The target is an Rrf2 family protein from Alphaproteobacteria.

Target sequence: MLKVNKLTDYAVVVLCDLLRGDRLRSAADLSQSSGVPLPTVSKILKQLARTGILQSARGVNGGYGFGRPPAEISMAEVIEALEGPIAVTGCVEDSGESCEFIHQCPMSGHWNAVNVAIRQSLDGVRLIEMLPEARFMDPDDLNRVIAERHAAAMQA

Starting binder sequence: GEELSEEEIIEVIEILAELIKEAYEDFLDVLDEIYQYEAGPDNEDDDDEDRKFYQYNYRQLYSYWIRLRILFIALRKLRRQLSSSSSSKRRHHH

Computed backbone of the complex, before any changes:
């Protein structure tokens, strides 16, 4: 089941738009700038806010911002917030309908180890690396710029 | 987390490579849809249909490009992990 579905792909687009700004953003603003339909953006923002990846604030200057330092957010966390546990097969303990006799399957422990390994590799991918401009920036400069934007958004 | 064996790392690399191939094929399918739409006969006066088509298909194209970036970054980092492991084994030869 490790197929990154379109919800996660759209979420990266929206989150990259959010990373570029220094203010809280409304779902309508993010929909306009990202080109992702408003219902999809609203769903993404709500789901990410439930996990603390994003936070929302009410008021004239309200909207969505990051709930934690953006440089600390991994792609594994984003995927899991939107799609549930990362897995490549249906023949694991949590998907018993796919394999009726899972403990009789000689490969069941192997697929659990593989799923853990895939999650670890995705956990090593930082959200901020998904910015197209990230590959042209020194990592320390990228981290500093992103942290400054986040701090500015939280002061509003 | 427990460190992965070299064999586990190689298997994950192979799985990531297959996922990349699948995402790349999906990306090419979207490009082909765009090409076929542009090569089709007269659609000059239907601006709303054109706008909806391009909005949808360019968004799909960008979405698959994002997926490829996630997978390539993960693969690259995992290959670096394998190289470090192999170097350690070579230095430990007798």
């Amino acid at each position: 089941m490790l197929k990154v579905n379109k919800l996660t792909d759209y979420a990266v687009v929206v989150l990259c738009d959010l990373l570029r700004g220094d203010r809280l953003r409304s779902a309508a603003d993010l929909s306009q700038s990202s080109g992702v339909p408003l219902p999809t953006v609203s769903k993404i923002l709500k789901q990410l806010a439930r996990t603390g990846i994003l936070q929302s604030a009410r008021g004239v200057n309200g909207g969505y911002g990051f709930g934690r330092p953006p440089a600390e957010i991994s792609m594994a966390e984003v995927i899991e917030a939107l799609e549930g546990p990362i897995a490549v097969t249906g023949c694991v303990e949590d998907s018993g309908e796919s394999c009726e006799f899972i403990h009789q399957c000689p490969m069941s422990g192997h697929w659990n180890a593989v799923n853990v390994a895939i999650r670890q590799s995705l956990d090593g991918v930082r959200l901020i690396e998904m910015l197209p401009e990230a590959r042209f920036m020194d990592p320390d400069d990228l981290n500093r710029v992103i942290a400054e934007r986040h701090a500015a958004a939280m002061q509003a | 987390g427990e460190e992965l064996s070299e064999e586990e790392i190689i298997e994950v690399i192979e799985i990531l490579a297959e996922l990349i191939k699948e995402a790349y094929e999906d990306f090419l399918d979207v490009l082909d849809e765009i090409y076929q739409y542009e090569a089709g006969p007269d659609n000059e006066d239907d601006d709303d249909e054109d706008r909806k088509f391009y909005q949808y298909n360019y968004r799909q194209l960008y979405s698959y490009w994002i997926r490829l970036r996630i997978l390539f970054i993960a693969l690259r980092k995992l290959r670096r992990q394998l190289s470090s492991s192999s170097s350690s084994k070579r230095r430990h030869h007798h």

Every structure and every statement about binding below comes from computational prediction rather than measurement.

The first design makes the replacements L19F, R59L and A74Y, and ranks far worse than the starting binder. Originally, binder L19 touches target L2, A74 sits against target S121, and R59 lies along target Y10, V36 and P37 while hydrogen-bonding to the G35 backbone. Leucine cannot make that bond, and the aromatic rings may crowd their sites, but the complex is too uncertain to single out a cause. The starting binder remains the parent sequence, the best so far and the basis for the next design.

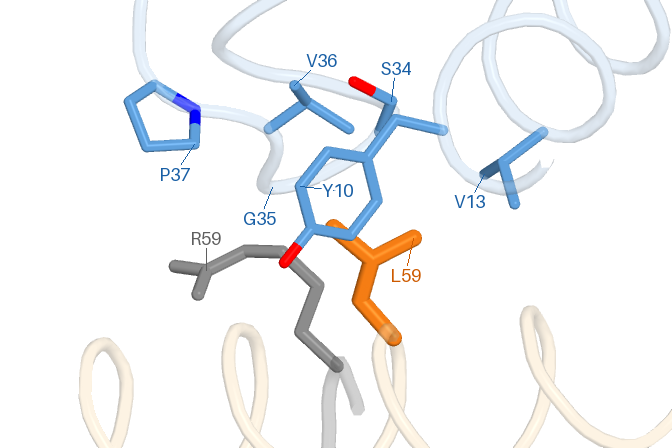
R59L near target Y10, G35, V36 and P37, with the old side chain in gray, the new one in orange and target residues in blue. These views use one predicted model apiece and draw its polar contacts as dashes; the text goes by what most predictions agree on, which may be fewer bonds.

L16M, in the binder's first helix, is predicted to be tolerated, with no clear change in rank. Leucine only grazes target S121, whereas the longer methionine reaches target L122. The added hydrophobic contact brings no evident benefit and is not kept.

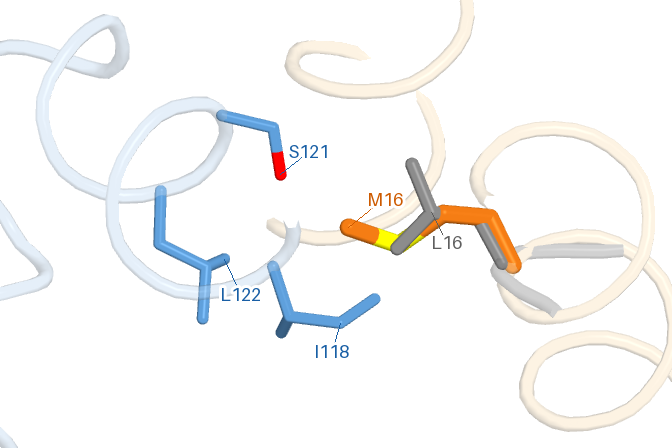
L16M near target I118, S121 and L122, with the old binder laid onto the new pose.

Together, Q60L, I66L and H94Q are predicted to weaken binding and are discarded. In the parent sequence, Q60 hydrogen-bonds to target Y10, I66 rests against target V12 and V13, and H94 has no lasting contact. The variant cannot be placed reliably, so the lost polar group at 60 and the altered branching at 66 are only candidate explanations.

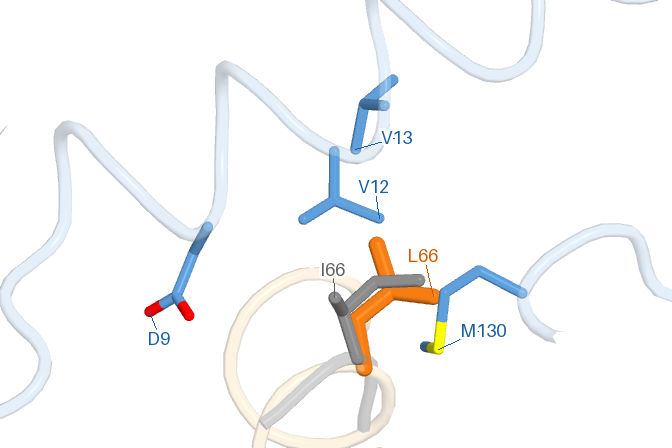
I66L beside target D9, V12, V13 and M130.

With E2S, the binder ranks about the same. The glutamate, in the binder's N-terminal loop, only brushes target Q120, and serine finds no consistent partner. This side chain appears to contribute little, and E2 stays.

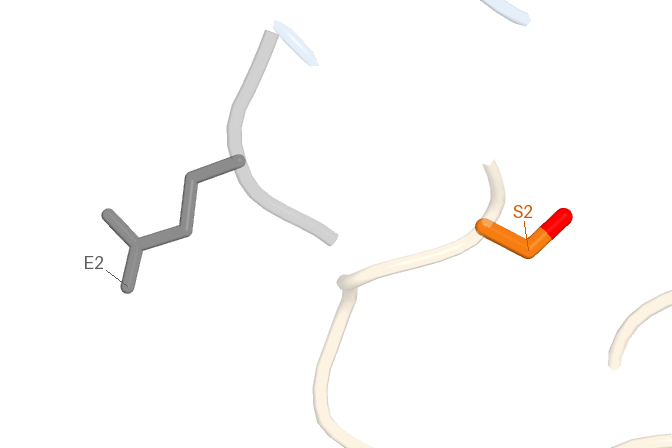
E2S, with the old binder laid onto the new pose and no target residue near enough to draw.

The V12I design is predicted to bind worse and is dropped. Binder V12 fits against A117 and I118 on a target helix, and with isoleucine the model finds no dependable arrangement of the complex. Since the replacement adds just one carbon, space here is probably tight.

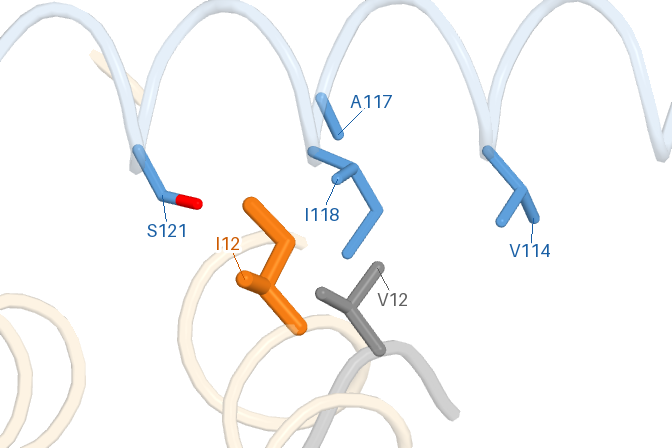
V12I facing target V114, A117, I118 and S121.

K77Q is predicted to be damaging, so the lysine is retained. Binder K77, in the second helix, lies against target G124, hydrogen-bonds to its backbone and forms a salt bridge with target E129. Glutamine gives up the charge and may be poorly shaped for the backbone bond, although its placement is too uncertain to tell.

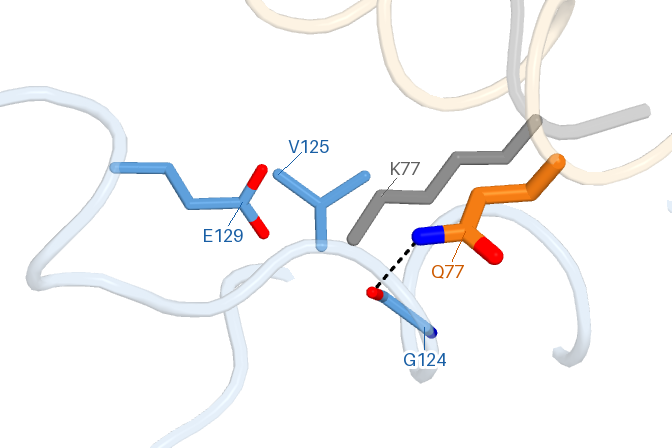
K77Q near target G124, V125 and E129.

V12Q ranks worse than the parent sequence and is set aside. The valine's contact with target A117 and I118 again gives way to an uncertain complex. Glutamine is both longer and polar, and taken with the isoleucine result, this suggests a site suited to a small hydrophobic residue.

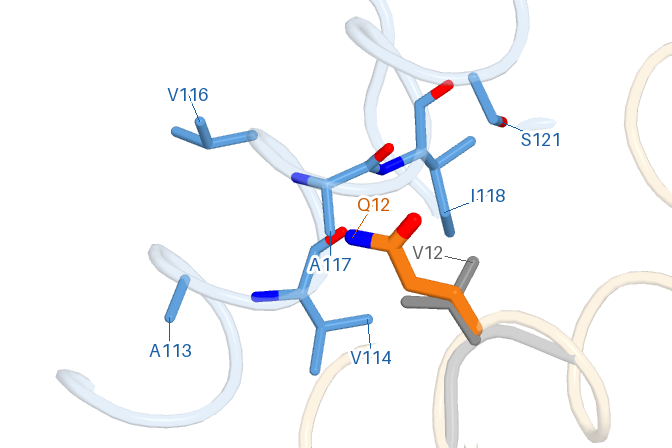
V12Q near target V114, A117, I118 and S121, with the variant laid onto the earlier design's pose.

The combination of L4F, I73L and K77N is predicted to strengthen binding and becomes the parent sequence. Where binder L4 touches only target A117, the broader phenylalanine also covers V116 and Q120. Binder L73 keeps the contact with target V125 but leaves E129, and N77 preserves the hydrogen bond to the target G124 backbone without the salt bridge. The wider coverage by F4 is a plausible source of the gain, though no replacement is isolated. A positive charge at 77 is evidently dispensable in this setting, so charge alone may not explain the K77Q result.

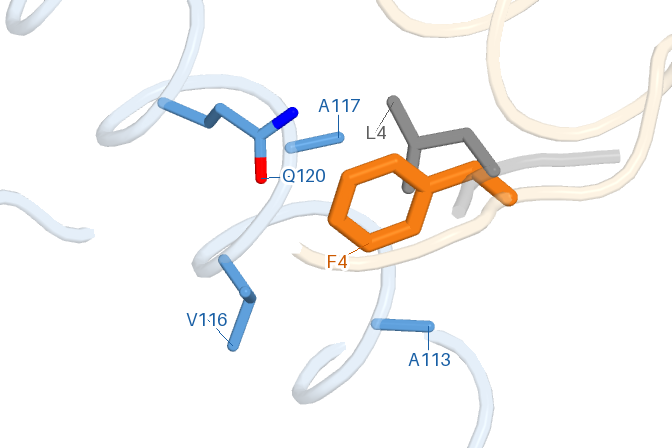
L4F against target A113, V116, A117 and Q120.

E8V is predicted to boost binding and is carried forward. The glutamate in the binder's first helix hardly reaches target A113, while valine settles against both A113 and V114. A compact nonpolar side chain likely suits these nonpolar neighbours better than a carboxylate, which is costly to shield from water.

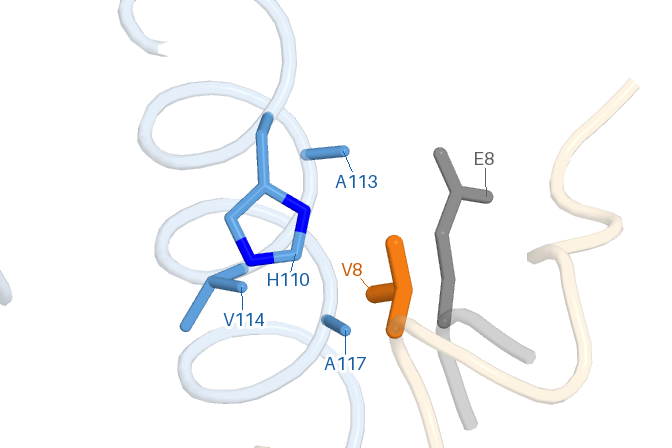
E8V facing target H110, A113, V114 and A117.

A design with F4I, E7M and R69L ranks level with the parent sequence and is not adopted. Binder I4 still meets target V116 and A117 but misses Q120, and M7 loses the glutamate's contact with target H110. Binder L69 stays against target M130, giving up the arginine's hydrogen bond to the E129 backbone but also its closeness to the like-charged R135. These contacts may be minor, or relief from repulsion may offset their loss.

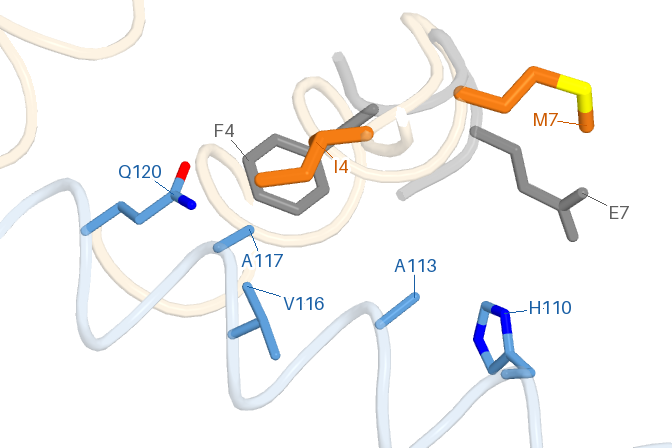
F4I and E7M near target H110, V116, A117 and Q120.

Introducing Y54L, F72K and L78A is predicted to be advantageous, and this design becomes the parent sequence. Binder positions 54 and 72 make no persistent contact before or after, and shortening 78 to alanine nearly removes its contact with target S121. Elsewhere, binder Y58 gains a contact with target L142 and a hydrogen bond to N143, while binder Q60 and Y64 lose their bonds to target Y10 and K6. The replaced residues' own contacts do not explain the improvement, which may reflect a shift in how the binder sits.

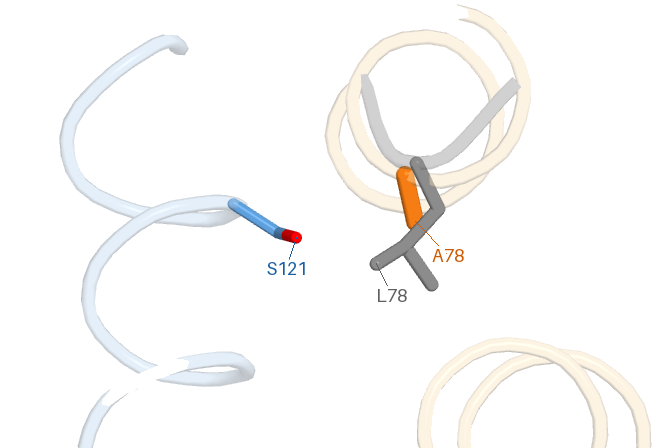
L78A beside target S121, with the old binder laid onto the new pose.

I66F, N77H and Q81S are jointly predicted to diminish binding and are not kept. Binder I66, now touching target D9, V12 and E133, gives way to a ring that meets V12, V13, C16 and M130. H77 retains the hydrogen bond to the target G124 backbone but lacks the asparagine's bond to the S121 backbone, and S81 loses a marginal contact with target Q120. Binder Y62 also loses its bond to the target R135 backbone. Bulk at 66 may disturb its neighbours, but the three effects cannot be separated.

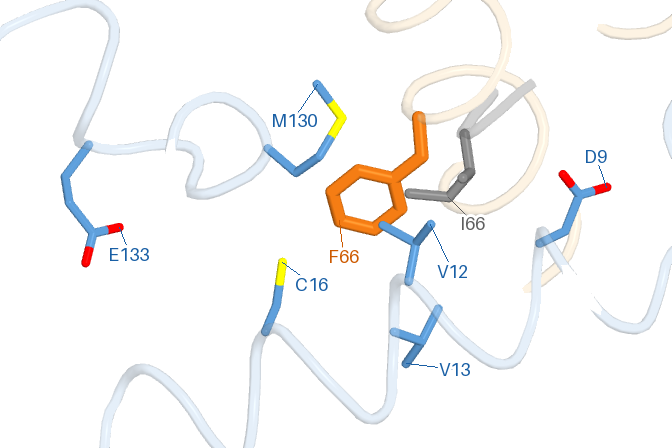
I66F among target D9, V12, V13, C16, M130 and E133.

The design carrying V8R, V12Y and Y62M ranks far worse, leaving the parent sequence unchanged. The two binder valines cover target A113, V114, A117 and I118, while Y62 nestles against target V13, A134, F136 and M137 and hydrogen-bonds to the backbone between E133 and M137. No credible complex emerges for the variant. Each replacement could contribute, since arginine brings charge to a nonpolar patch, tyrosine probably overfills the site at 12, and methionine lacks both the ring and the hydroxyl at 62.

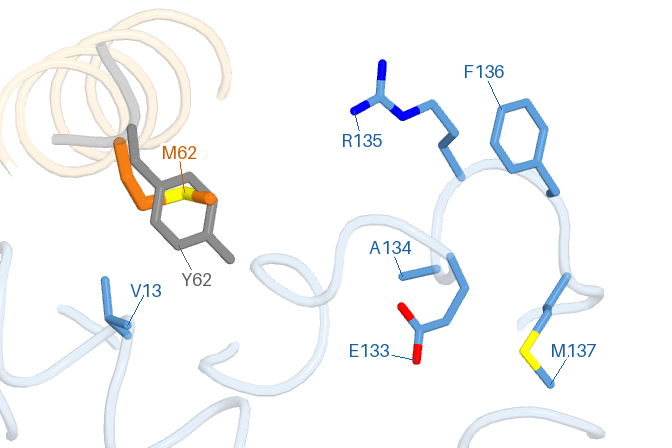
Y62M near target V13, E133, A134, R135, F136 and M137.

Predicted binding is essentially unchanged by I15T, L16F and R69E, which are left behind. Binder residue 15 moves from target V88 to I118, and F16 extends the leucine's contact with I118 to S121 and L122. E69 loses the arginine's salt bridge with target E133 and its bond to the E129 backbone, remaining only loosely near M130 and R135. Gains and losses may cancel, although this and the R69L design both suggest that the arginine is not essential.

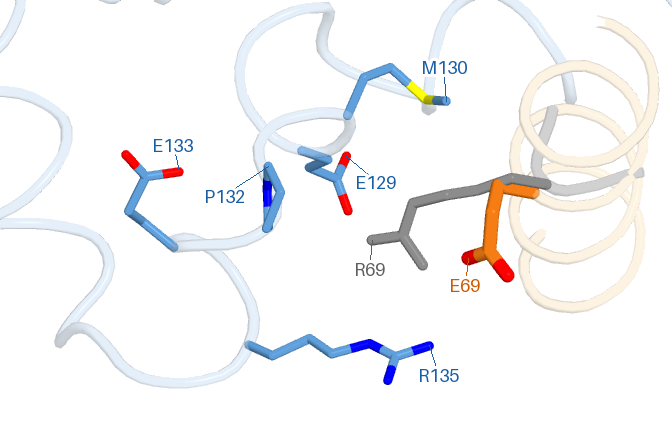
R69E near target E129, M130, E133 and R135.

The replacements E11D, E18Q and Y24E are predicted to be tolerated, but rank no better and are not retained. Binder D11 keeps the glutamate's hydrogen bond to target H110 while falling short of V114. Binder positions 18 and 24 stay clear of the target in both versions. Either acidic side chain seems able to serve as the histidine's partner.

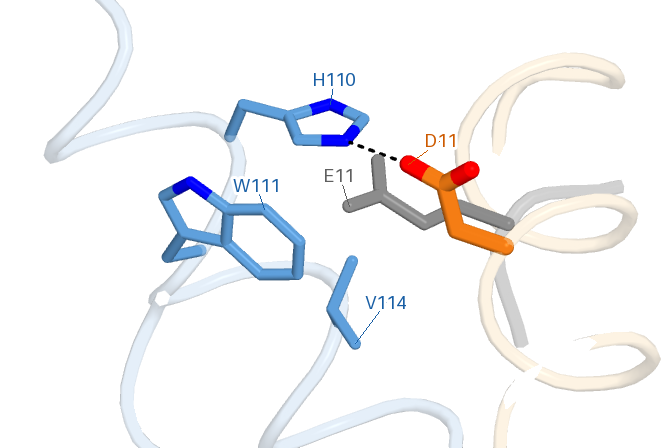
E11D beside target H110, W111 and V114.

With V8E, the binder is predicted to bind worse, and the valine stays. Glutamate touches target A113 but loses V114, and farther away binder Y58 parts from target L142, N143 and I146. This reversal of E8V supports a preference for a nonpolar residue at 8.

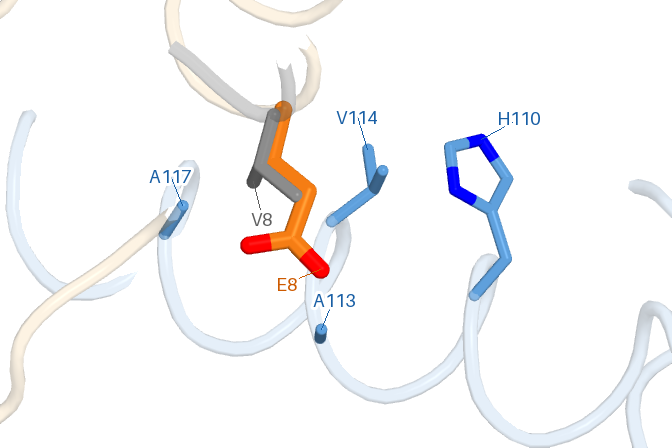
V8E facing target H110, A113, V114 and A117.

The best design overall carries L4F, E8V, Y54L, F72K, I73L, K77N and L78A. It ranks far better than the starting binder, and its interface is predicted with confidence.

Its sequence is: GEEFSEEVIIEVIEILAELIKEAYEDFLDVLDEIYQYEAGPDNEDDDDEDRKFLQYNYRQLYSYWIRLRILKLALRNARRQLSSSSSSKRRHHH

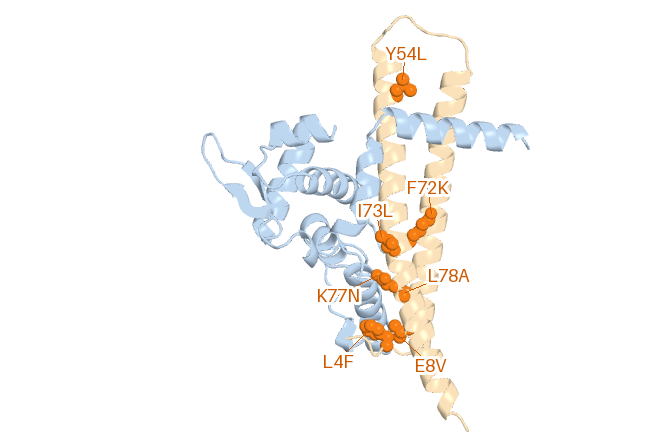
The whole final complex, with the target in pale blue, the binder in pale orange and the side chains that differ from the start as orange spheres.

Against the target helix running from H110 to L122, the predictions favor a hydrophobic residue at binder position 4, valines at 8 and 12, and an acidic residue at 11 to pair with H110. Positions 8 and 12 have the firmest evidence, from single replacements, while 16 accepts larger hydrophobic side chains without clear gain.

On the binder's second helix, the favored design uses Y62 against target V13 and the E133 to M137 stretch, Y58 against L142, N143 and I146, and aliphatic residues at 66, 70 and 73 against V12, M75, M130 and V125. Polar contacts complete the modelled interface, with binder S63 and R67 engaging target D9, and R59 and N77 bonding to the target backbone at G35 and at S121 and G124. These assignments rest on modelled contacts and combined replacements, so they are less certain.

The predictions argue against glutamate at binder position 8, residues larger than valine at 12, and glutamine at 77. They also suggest caution in replacing R59, Y62 or I66, or enlarging A74, each of which is altered only within a combination that ranks worse.